# Changing a helical minibinder against a MarR-type protein

The target is an HTH marR-type domain-containing protein: MPRDRRADDPAALQEALAGFVRAFGLHQPETTPCGQQISVSEAHALGELAQEGELRQVELTRRLRLQKSTVSRLVTQLSARGWVERAPAPDDGRGVVLRLTPSGRRAAQNLAQARRERFSQLLEAIPAHERAGVLHALDVMVEALDE

The starting binder has 84 residues in three helices: SIYIIDYIYYYSTLFQINKLAFKAAKKDKKNAEENTKYLISKSDQYMSELKELKKEADEDDKKDIDEVLKKFSSLKKDMEEYLQ

The two are predicted to dock like this:
């Protein structure tokens, strides 16, 4: 039986956040909800590289919060799709510098457009006067998790 | 596989959500016992789901799954100690 949710109830916060993650399909096992055939982990990696221009593989690994070998396999997949290229780090012969290919930048742009369309629909479901409050609350929660 | 990596990412996110909720539950002492028991139940649910996922994973993905399982197990232990 669902409880009446109070704004000060930590269990209600957990349920709301977990429910949003599931409804949005952020971590679905088969297909990203972004409207293209791009997995969620692929989309995250493309976004990080598009924003930063290039990243050492160590830094991408840290941002994705996965094991080094798992990120290496993900990068191999993105390279096989023609989206990412690897190069040796300039001052570290054991490091890898990653960047988007022209095709990868286009894939990242298509993903960004699909996300804008999806998040625009989500925003329209939120009353206009509440939108700034939602964004602020998310910022606060992100800061709390980074501690 | 790539789809298993997305599930690992998903459960890592749920772990962070449960950790945040537990921090908040400790501050609301009136409902702390009820809220903490609920979070233990959700942690148990997620650990069970991760163990099923592990059966389909290759050895490298199993290591990532095990790291998430350890995080949930440690959080659950902290929550159980809080209730004592």
């Amino acid at each position: 039986m669902p409880r009446d949710r109070r704004a000060d109830d930590p269990a209600a916060l957990q349920e709301a956040l977990a429910g949003f993650v599931r409804a949005f399909g952020l971590h679905q096992p088969e297909t990203t909800p972004c409207g293209q055939q791009i997995s969620v982990s692929e989309a995250h990696a493309l976004g990080e590289l598009a924003q930063e221009g290039e990243l050492r593989q160590v830094e991408l690994t840290r941002r994705l919060r996965l094991q080094k070998s798992t990120v290496s396999r993900l990068v191999t997949q993105l390279s096989a799709r023609g989206w990412v290229e690897r190069a040796p780090a300039p001052d570290d012969g054991r490091g890898v510098v990653l960047r988007l290919t022209p095709s990868g930048r286009r894939a990242a742009q298509n993903l960004a457009q699909a996300r804008r369309e999806r998040f625009s629909q989500l925003l329209e479901a939120i009353p206009a006067h509440e939108r700034a409050g939602v964004l602020h609350a998310l910022d606060v929660m992100v800061e709390a998790l980074d501690e | 596989s790539i789809y298993i990596i997305d599930y690992i990412y998903y459960y890592s996110t749920l772990f962070q959500i449960n950790k945040l909720a537990f921090k908040a539950a400790k501050k609301d002492k009136k409902n702390a016992e009820e809220n903490t028991k609920y979070l233990i139940s959700k942690s148990d649910q997620y650990m069970s789901e991760l163990k099923e996922l592990k059966k389909e994973a290759d050895e490298d993905d199993k290591k990532d799954i095990d790291e998430v399982l350890k995080k949930f197990s440690s959080l659950k232990k902290d929550m159980e100690e809080y209730l004592q």

The binder's first helix lies across a largely hydrophobic surface formed by the target's Pro10, Leu17, Ala18, Val21, Met141 and Leu145, and reaches the target helix that begins at Val40. Its second helix meets target Ala11, Gln14 and Glu15, while its third brings acidic side chains up to target Thr70 and Arg73.

None of these binders has been made or assayed, so structures and outcomes alike are predictions.

## Trial 1: Asp6 to Glu

Changing Asp6 to Glu leaves predicted affinity about the same. Both acids hydrogen-bond to target Ser41 and the backbone of Val40 and Ser41, and the longer glutamate also reaches Ser39. Losses elsewhere, including binder Asp60's salt bridge to target Arg73, may offset that gain. The starting design stays.

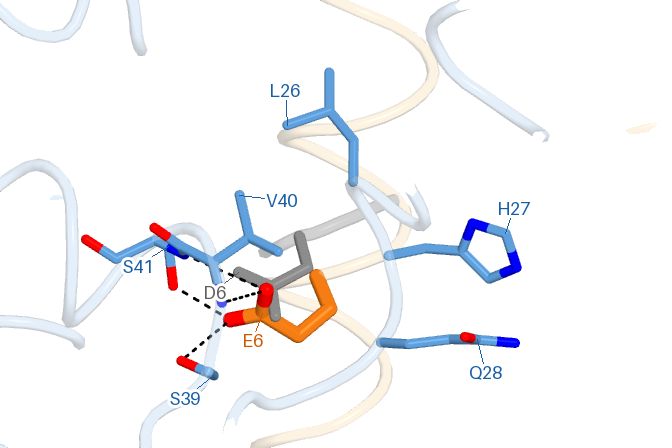
Asp6 to Glu, with the old side chain gray, the new one orange, and target residues including Ser39, Val40 and Ser41 blue. These views use one predicted model apiece and draw its polar contacts as dashes; a bond that most other predictions lack is treated as absent in the text.

## Trial 2: Asp6 to Glu, Leu14 to Met, Leu39 to Met

Together, Asp6 to Glu, Leu14 to Met and Leu39 to Met are favored by the calculation, and all carry forward. Glu6 again reaches target Ser39. Each methionine keeps the leucine's target partner and adds another: Met14 spans Ala18 and Val21, and Met39 spans Gln14 and Ala11. Since Glu6 alone is neutral, the longer, flexible methionines probably contribute, though this trial cannot separate them.

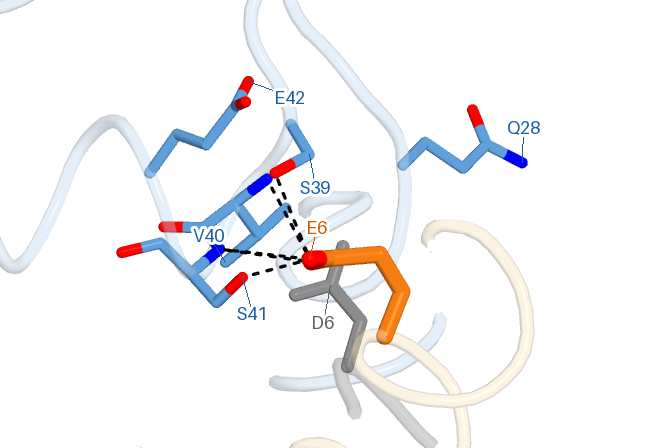
Asp6 to Glu beside target Ser39, Val40, Ser41 and Glu42.

## Trial 3: Gln16 to Phe

Gln16 to Phe scores about level with the best design so far and is not kept. The glutamine only grazes target Arg65 and Leu145, whereas the ring rests against both. Extra packing alone seems to buy little here.

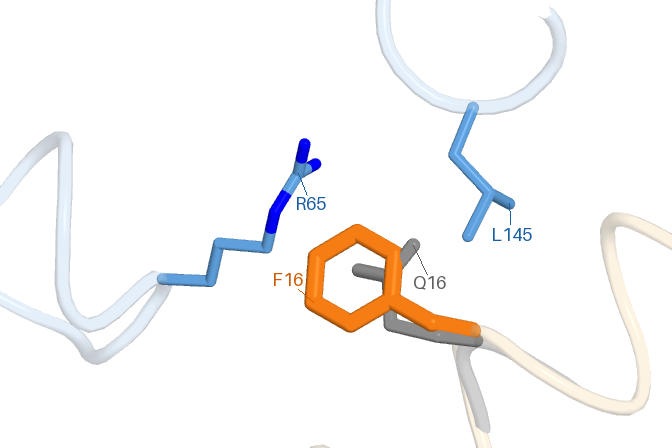
Gln16 to Phe with target Arg65 and Leu145.

## Trial 4: Asn35 to Glu

For Asn35 to Glu, the predicted effect is negligible. The asparagine lies against target Pro10. Glutamate extends that contact to Asp9 and Ala11 and hydrogen-bonds to the Ala11 backbone, but repulsion from the nearby Asp9 carboxylate may cancel the benefit. The binder keeps Asn35.

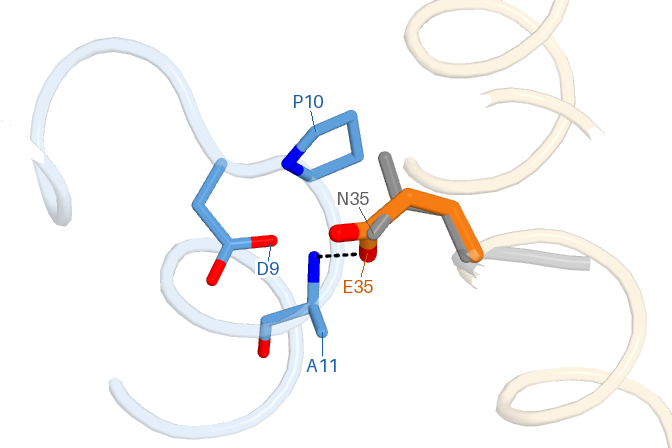
Asn35 to Glu next to target Asp9, Pro10 and Ala11.

## Trial 5: Ile5 to Arg, Tyr9 to Arg, Lys71 to Tyr

With Ile5 to Arg, Tyr9 to Arg and Lys71 to Tyr, predicted affinity is far lower, and the changes are dropped. The binder cannot be placed reliably, so only the old contacts offer clues. Ile5 sits against target Thr70 and Arg73, Tyr9 fits among target Val40, Ser41, His44 and Leu66, and Lys71 has no consistent partner. Losing the ring and its hydrogen bond to His44 could be costly, as could adding positive charge near Arg73.

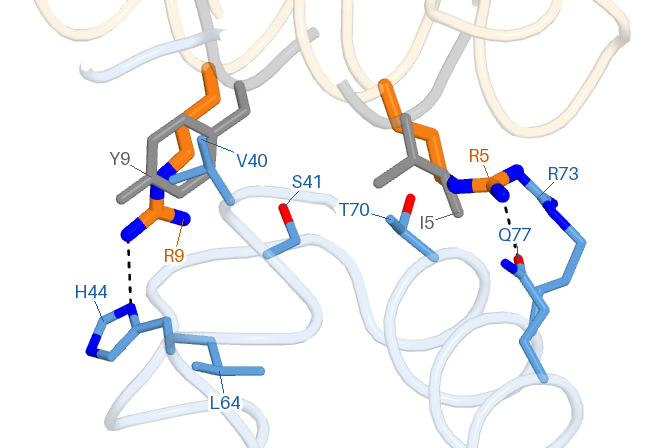
Tyr9 to Arg and Ile5 to Arg, with target Val40, His44, Thr70 and Arg73.

## Trial 6: Gln16 to Leu

The calculation is indifferent to Gln16 to Leu, so glutamine remains. Like phenylalanine, leucine turns a glancing contact with target Arg65 and Leu145 into closer packing without a net gain. Elsewhere, binder Lys23 loses its salt bridge to target Glu147.

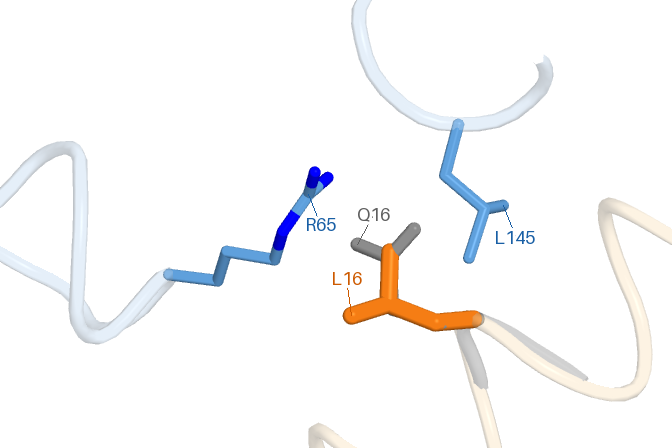
Gln16 to Leu beside target Arg65 and Leu145.

## Trial 7: Gln16 to Asp

Gln16 to Asp scores above the best design so far and is adopted. Where glutamine made little contact, aspartate forms a salt bridge with target Arg65 and lies against Leu145. Binder Lys23 meanwhile trades its salt bridge with target Glu147 for a backbone hydrogen bond. Because neither hydrophobic replacement helped, charge pairing is the likeliest explanation.

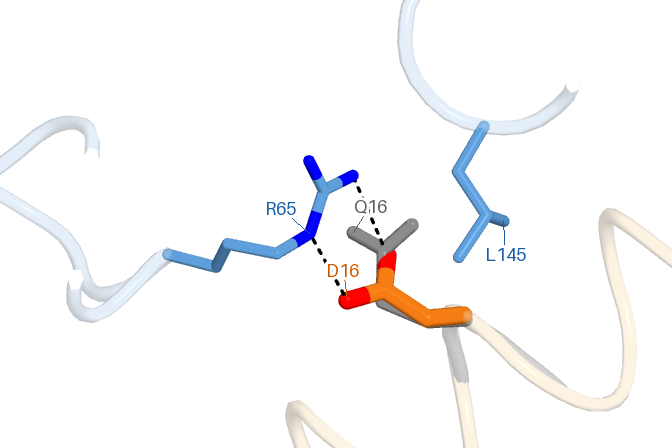
Gln16 to Asp near target Arg65 and Leu145.

## Trial 8: Glu6 to Gln, Met39 to Leu, Glu67 to Arg

The combination of Glu6 to Gln, Met39 to Leu and Glu67 to Arg is strongly disfavored and is discarded. No trustworthy complex emerges. Glu6 had been bonding to the backbone of target Val40 and Ser41, at a helix start where negative charge is generally welcome. Met39 had covered target Ala11 and Gln14, and Glu67 had touched target Gln67. Any of these changes could be responsible.

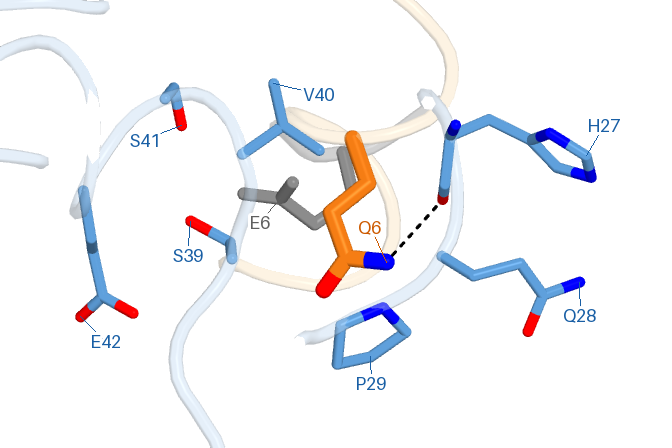
Glu6 to Gln among target His27, Pro29, Ser39, Val40 and Ser41.

## Trial 9: Ile2 to Lys

After Ile2 to Lys, predicted affinity is higher, giving a new best design so far. The isoleucine contacts target Ser39 and Gln77, yet lysine finds no lasting partner. The gains appear elsewhere: binder Ile5 meets target Leu74, binder Ile8 meets target Thr70, and binder Glu67 hydrogen-bonds to target Gln67. Binder Lys23 and Asp64 lose hydrogen bonds. The binder may settle differently, but lysine's own contacts do not explain the result.

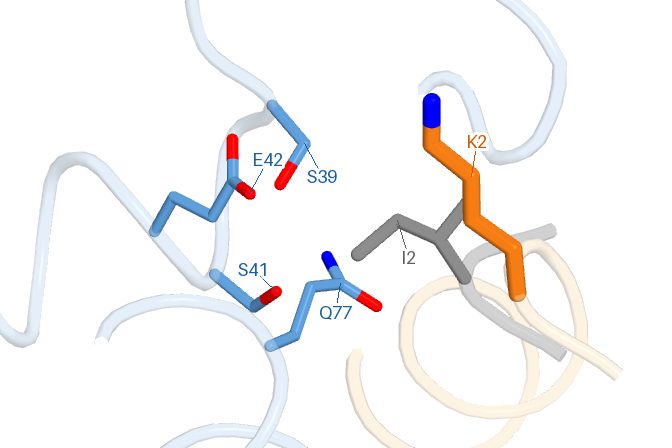
Ile2 to Lys with target Ser39, Glu42 and Gln77.

## Trial 10: Asp16 to Tyr, Ile17 to Leu, Tyr38 to Phe

Asp16 to Tyr, Ile17 to Leu and Tyr38 to Phe have a negative predicted effect and are not retained. Tyr16 touches target Arg65 without the salt bridge, and Phe38 lacks the hydroxyl that bonded to target Glu15. Binder residue 17 stays on target Leu17 but shifts from Gln14 to Ala18. The lost polar interactions are plausible causes, although neither is isolated.

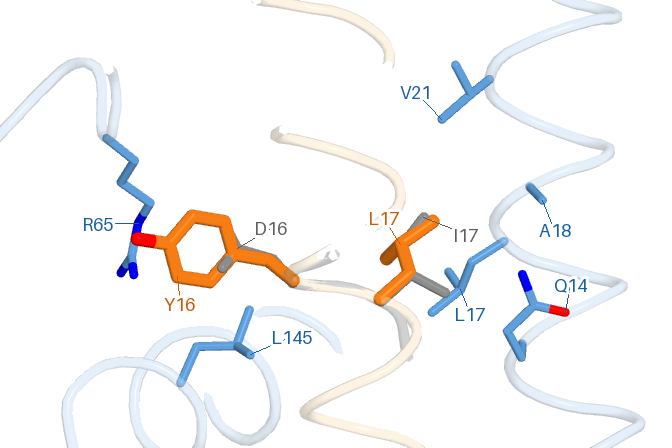
Ile17 to Leu and Asp16 to Tyr, with target Gln14, Leu17, Ala18, Arg65 and Leu145.

## Trial 11: Thr13 to Tyr, Asp60 to Glu, Asp61 to Leu

Thr13 to Tyr, Asp60 to Glu and Asp61 to Leu are jointly favored by the calculation and enter the best design so far. Threonine hardly reaches target Val21, while tyrosine lies across Val21, Leu26 and His27. Leu61 gives up the salt bridge to target Arg73, but binder Glu60 and Asp58 now pair with that arginine, and Glu60 also touches target Ser69. Better filling and rearranged charge pairing may both help, despite binder Ile5 losing its packing.

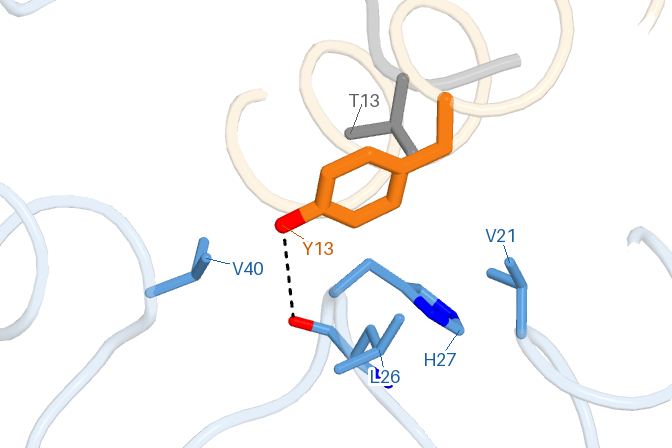
Thr13 to Tyr beside target Val21, Leu26 and His27.

## Trial 12: Ala25 to Tyr, Met39 to Arg, Glu67 to Pro

A design carrying Ala25 to Tyr, Met39 to Arg and Glu67 to Pro scores far below the best design so far and is set aside. Its binding geometry is uncertain, and each change is suspect. Tyrosine may crowd target Pro10 where alanine fitted, arginine puts a charge where methionine lay against target Gln14, and proline may distort the binder's third helix near target Gln67.

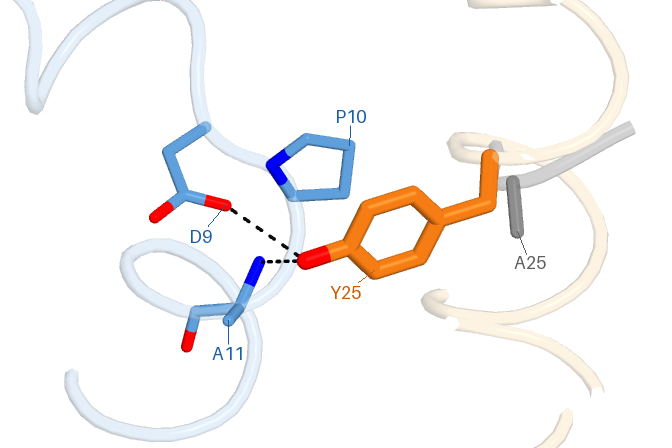
Ala25 to Tyr near target Asp9, Pro10 and Ala11.

## Trial 13: Glu67 to Lys

Glu67 to Lys makes no appreciable difference to predicted affinity, and glutamate stays. The old side chain skims target Gln67, and the new one only brushes Arg65, Leu66 and Gln67. Binder Lys23 regains its salt bridge to target Glu147. This tolerance suggests that charge reversal at position 67 is, by itself, a poor explanation for trial 8.

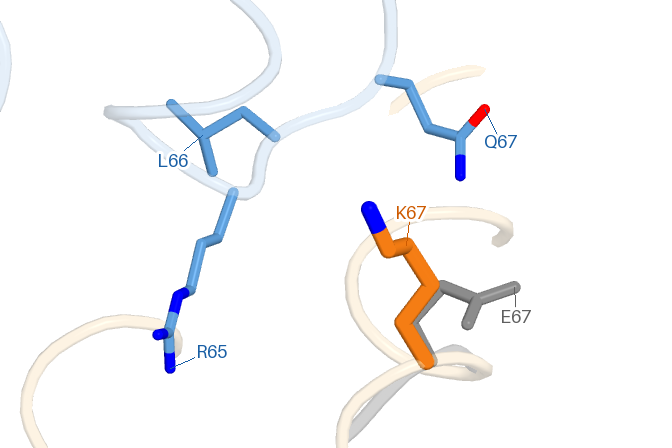
Glu67 to Lys alongside target Arg65, Leu66 and Gln67.

## Trial 14: Glu6 to Val, Ala24 to Leu, Glu60 to Asp

When Glu6 to Val, Ala24 to Leu and Glu60 to Asp are combined, predicted affinity is lower, so none is kept. By now Glu6 rests on target His27 and Pro29, and valine retains only His27. Leu24 contacts target Pro10 as alanine did. Asp60 preserves the salt bridge to target Arg73 and adds a hydrogen bond to Ser69. These modest differences identify no clear cause.

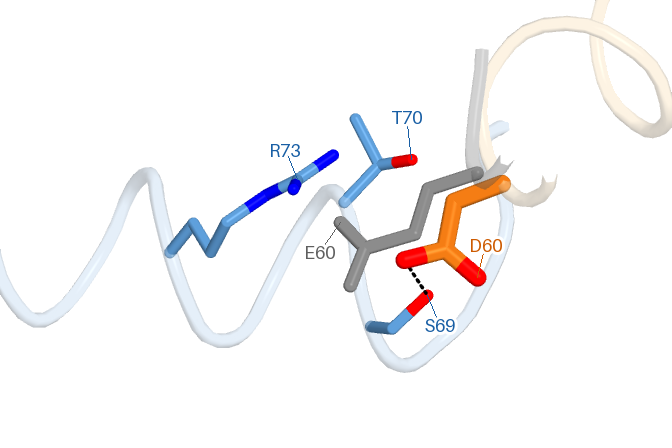
Glu60 to Asp with target Ser69, Thr70 and Arg73.

## Trial 15: Met14 to Leu

Returning Met14 to Leu is neutral in the calculation, and methionine is retained. Leucine holds target Ala18 but loses Val21, while binder Tyr9 picks up target Leu66. Methionine's extra reach appears dispensable here, perhaps because binder Tyr13 now also covers target Val21.

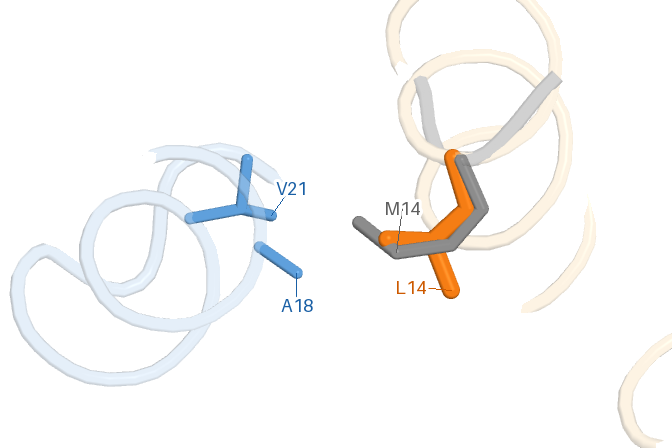
Met14 to Leu next to target Ala18 and Val21.

## Trial 16: Asp28 to Asn

Asp28 to Asn has a large negative predicted effect and is rejected. This loop aspartate scarcely meets target Asp8, whereas asparagine hydrogen-bonds to its backbone, which would ordinarily look helpful. Farther away, binder Glu6 leaves target His27 for Ser39 and the Val40 backbone. The contacts do not account for so large a drop.

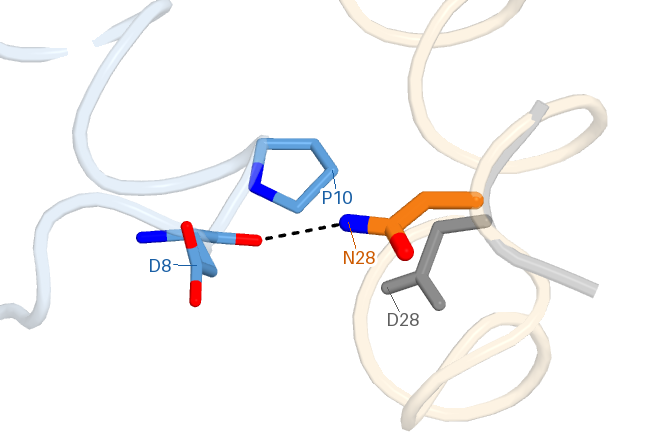
Asp28 to Asn near target Asp8 and Pro10.

## Trial 17: Leu61 to Tyr

Leu61 to Tyr is heavily disfavored by the calculation, so leucine stays. Leucine makes only marginal contact with target Thr70 and Arg73, while tyrosine lies against Arg73. Elsewhere, binder Glu6 moves from target His27 and Pro29 to Ser39, and binder Tyr10 loses its hydrogen bond to target Arg22. The larger ring may gain its local contact by displacing the first helix.

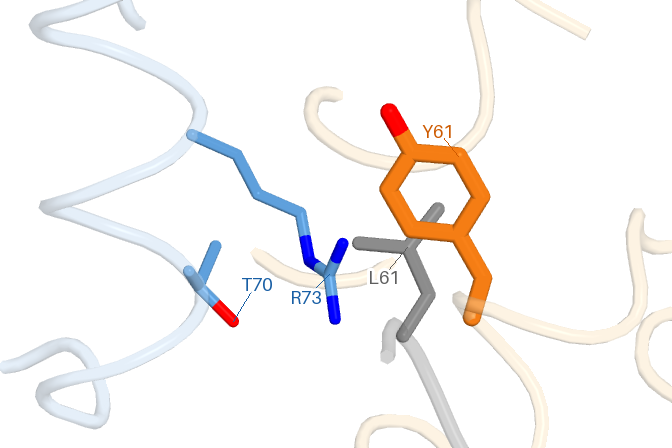
Leu61 to Tyr beside target Thr70 and Arg73.

## The final design

The best design overall comes from trial 11: SKYIIEYIYYYSYMFDINKLAFKAAKKDKKNAEENTKYMISKSDQYMSELKELKKEADEELKKDIDEVLKKFSSLKKDMEEYLQ

It carries Ile2 to Lys, Asp6 to Glu, Thr13 to Tyr, Leu14 to Met, Gln16 to Asp, Leu39 to Met, Asp60 to Glu and Asp61 to Leu. Its predicted affinity is far higher than the starting design's, and its interface is modelled with confidence.

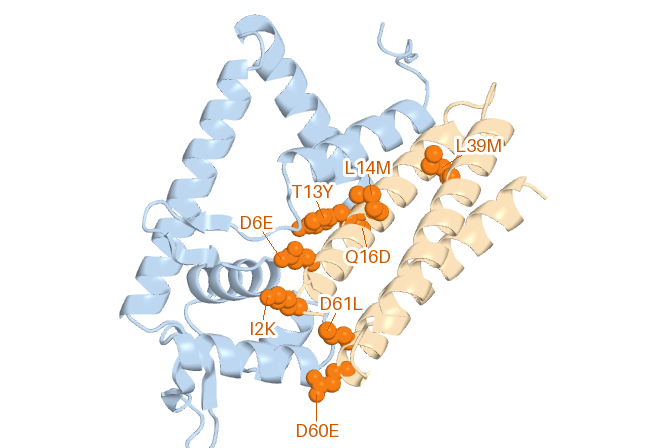
The final complex, with the target pale blue, the binder pale orange and side chains that differ from the start as orange spheres.

## What this target wants from a binder

The predictions favor a first helix rich in aromatic and hydrophobic side chains. Binder Tyr9 and Tyr10 combine packing with hydrogen bonds to target His44 and Arg22, and binder Tyr13 covers target Val21, Leu26 and His27. Methionine or leucine serves at position 14. Binder Ile17 and Leu20 continue the stripe toward target Leu17, Met141 and Leu145, with small alanines at 24 and 25 against target Pro10. On the second helix, Tyr38, Met39 and Tyr46 gather around target Gln14, the tyrosines supplying hydrogen bonds.

Near the target's arginines, the calculation prefers acids. Aspartate at binder position 16 outperforms glutamine where leucine and phenylalanine do not, although its salt bridge to target Arg65 is absent from the final model. Binder Asp58 and Glu60 engage target Arg73. The predictions also favor lysine over isoleucine at position 2, and every retained design has an acid at position 6.

The clearest things to avoid are asparagine at 28 and tyrosine at 61, each strongly disfavored alone. Arginine at 5, 9 or 39, bulk at 24 or 25, and proline at 67 deserve caution, though they appear only in combinations. Added contact does not by itself raise predicted affinity, so each change is best judged across the whole interface.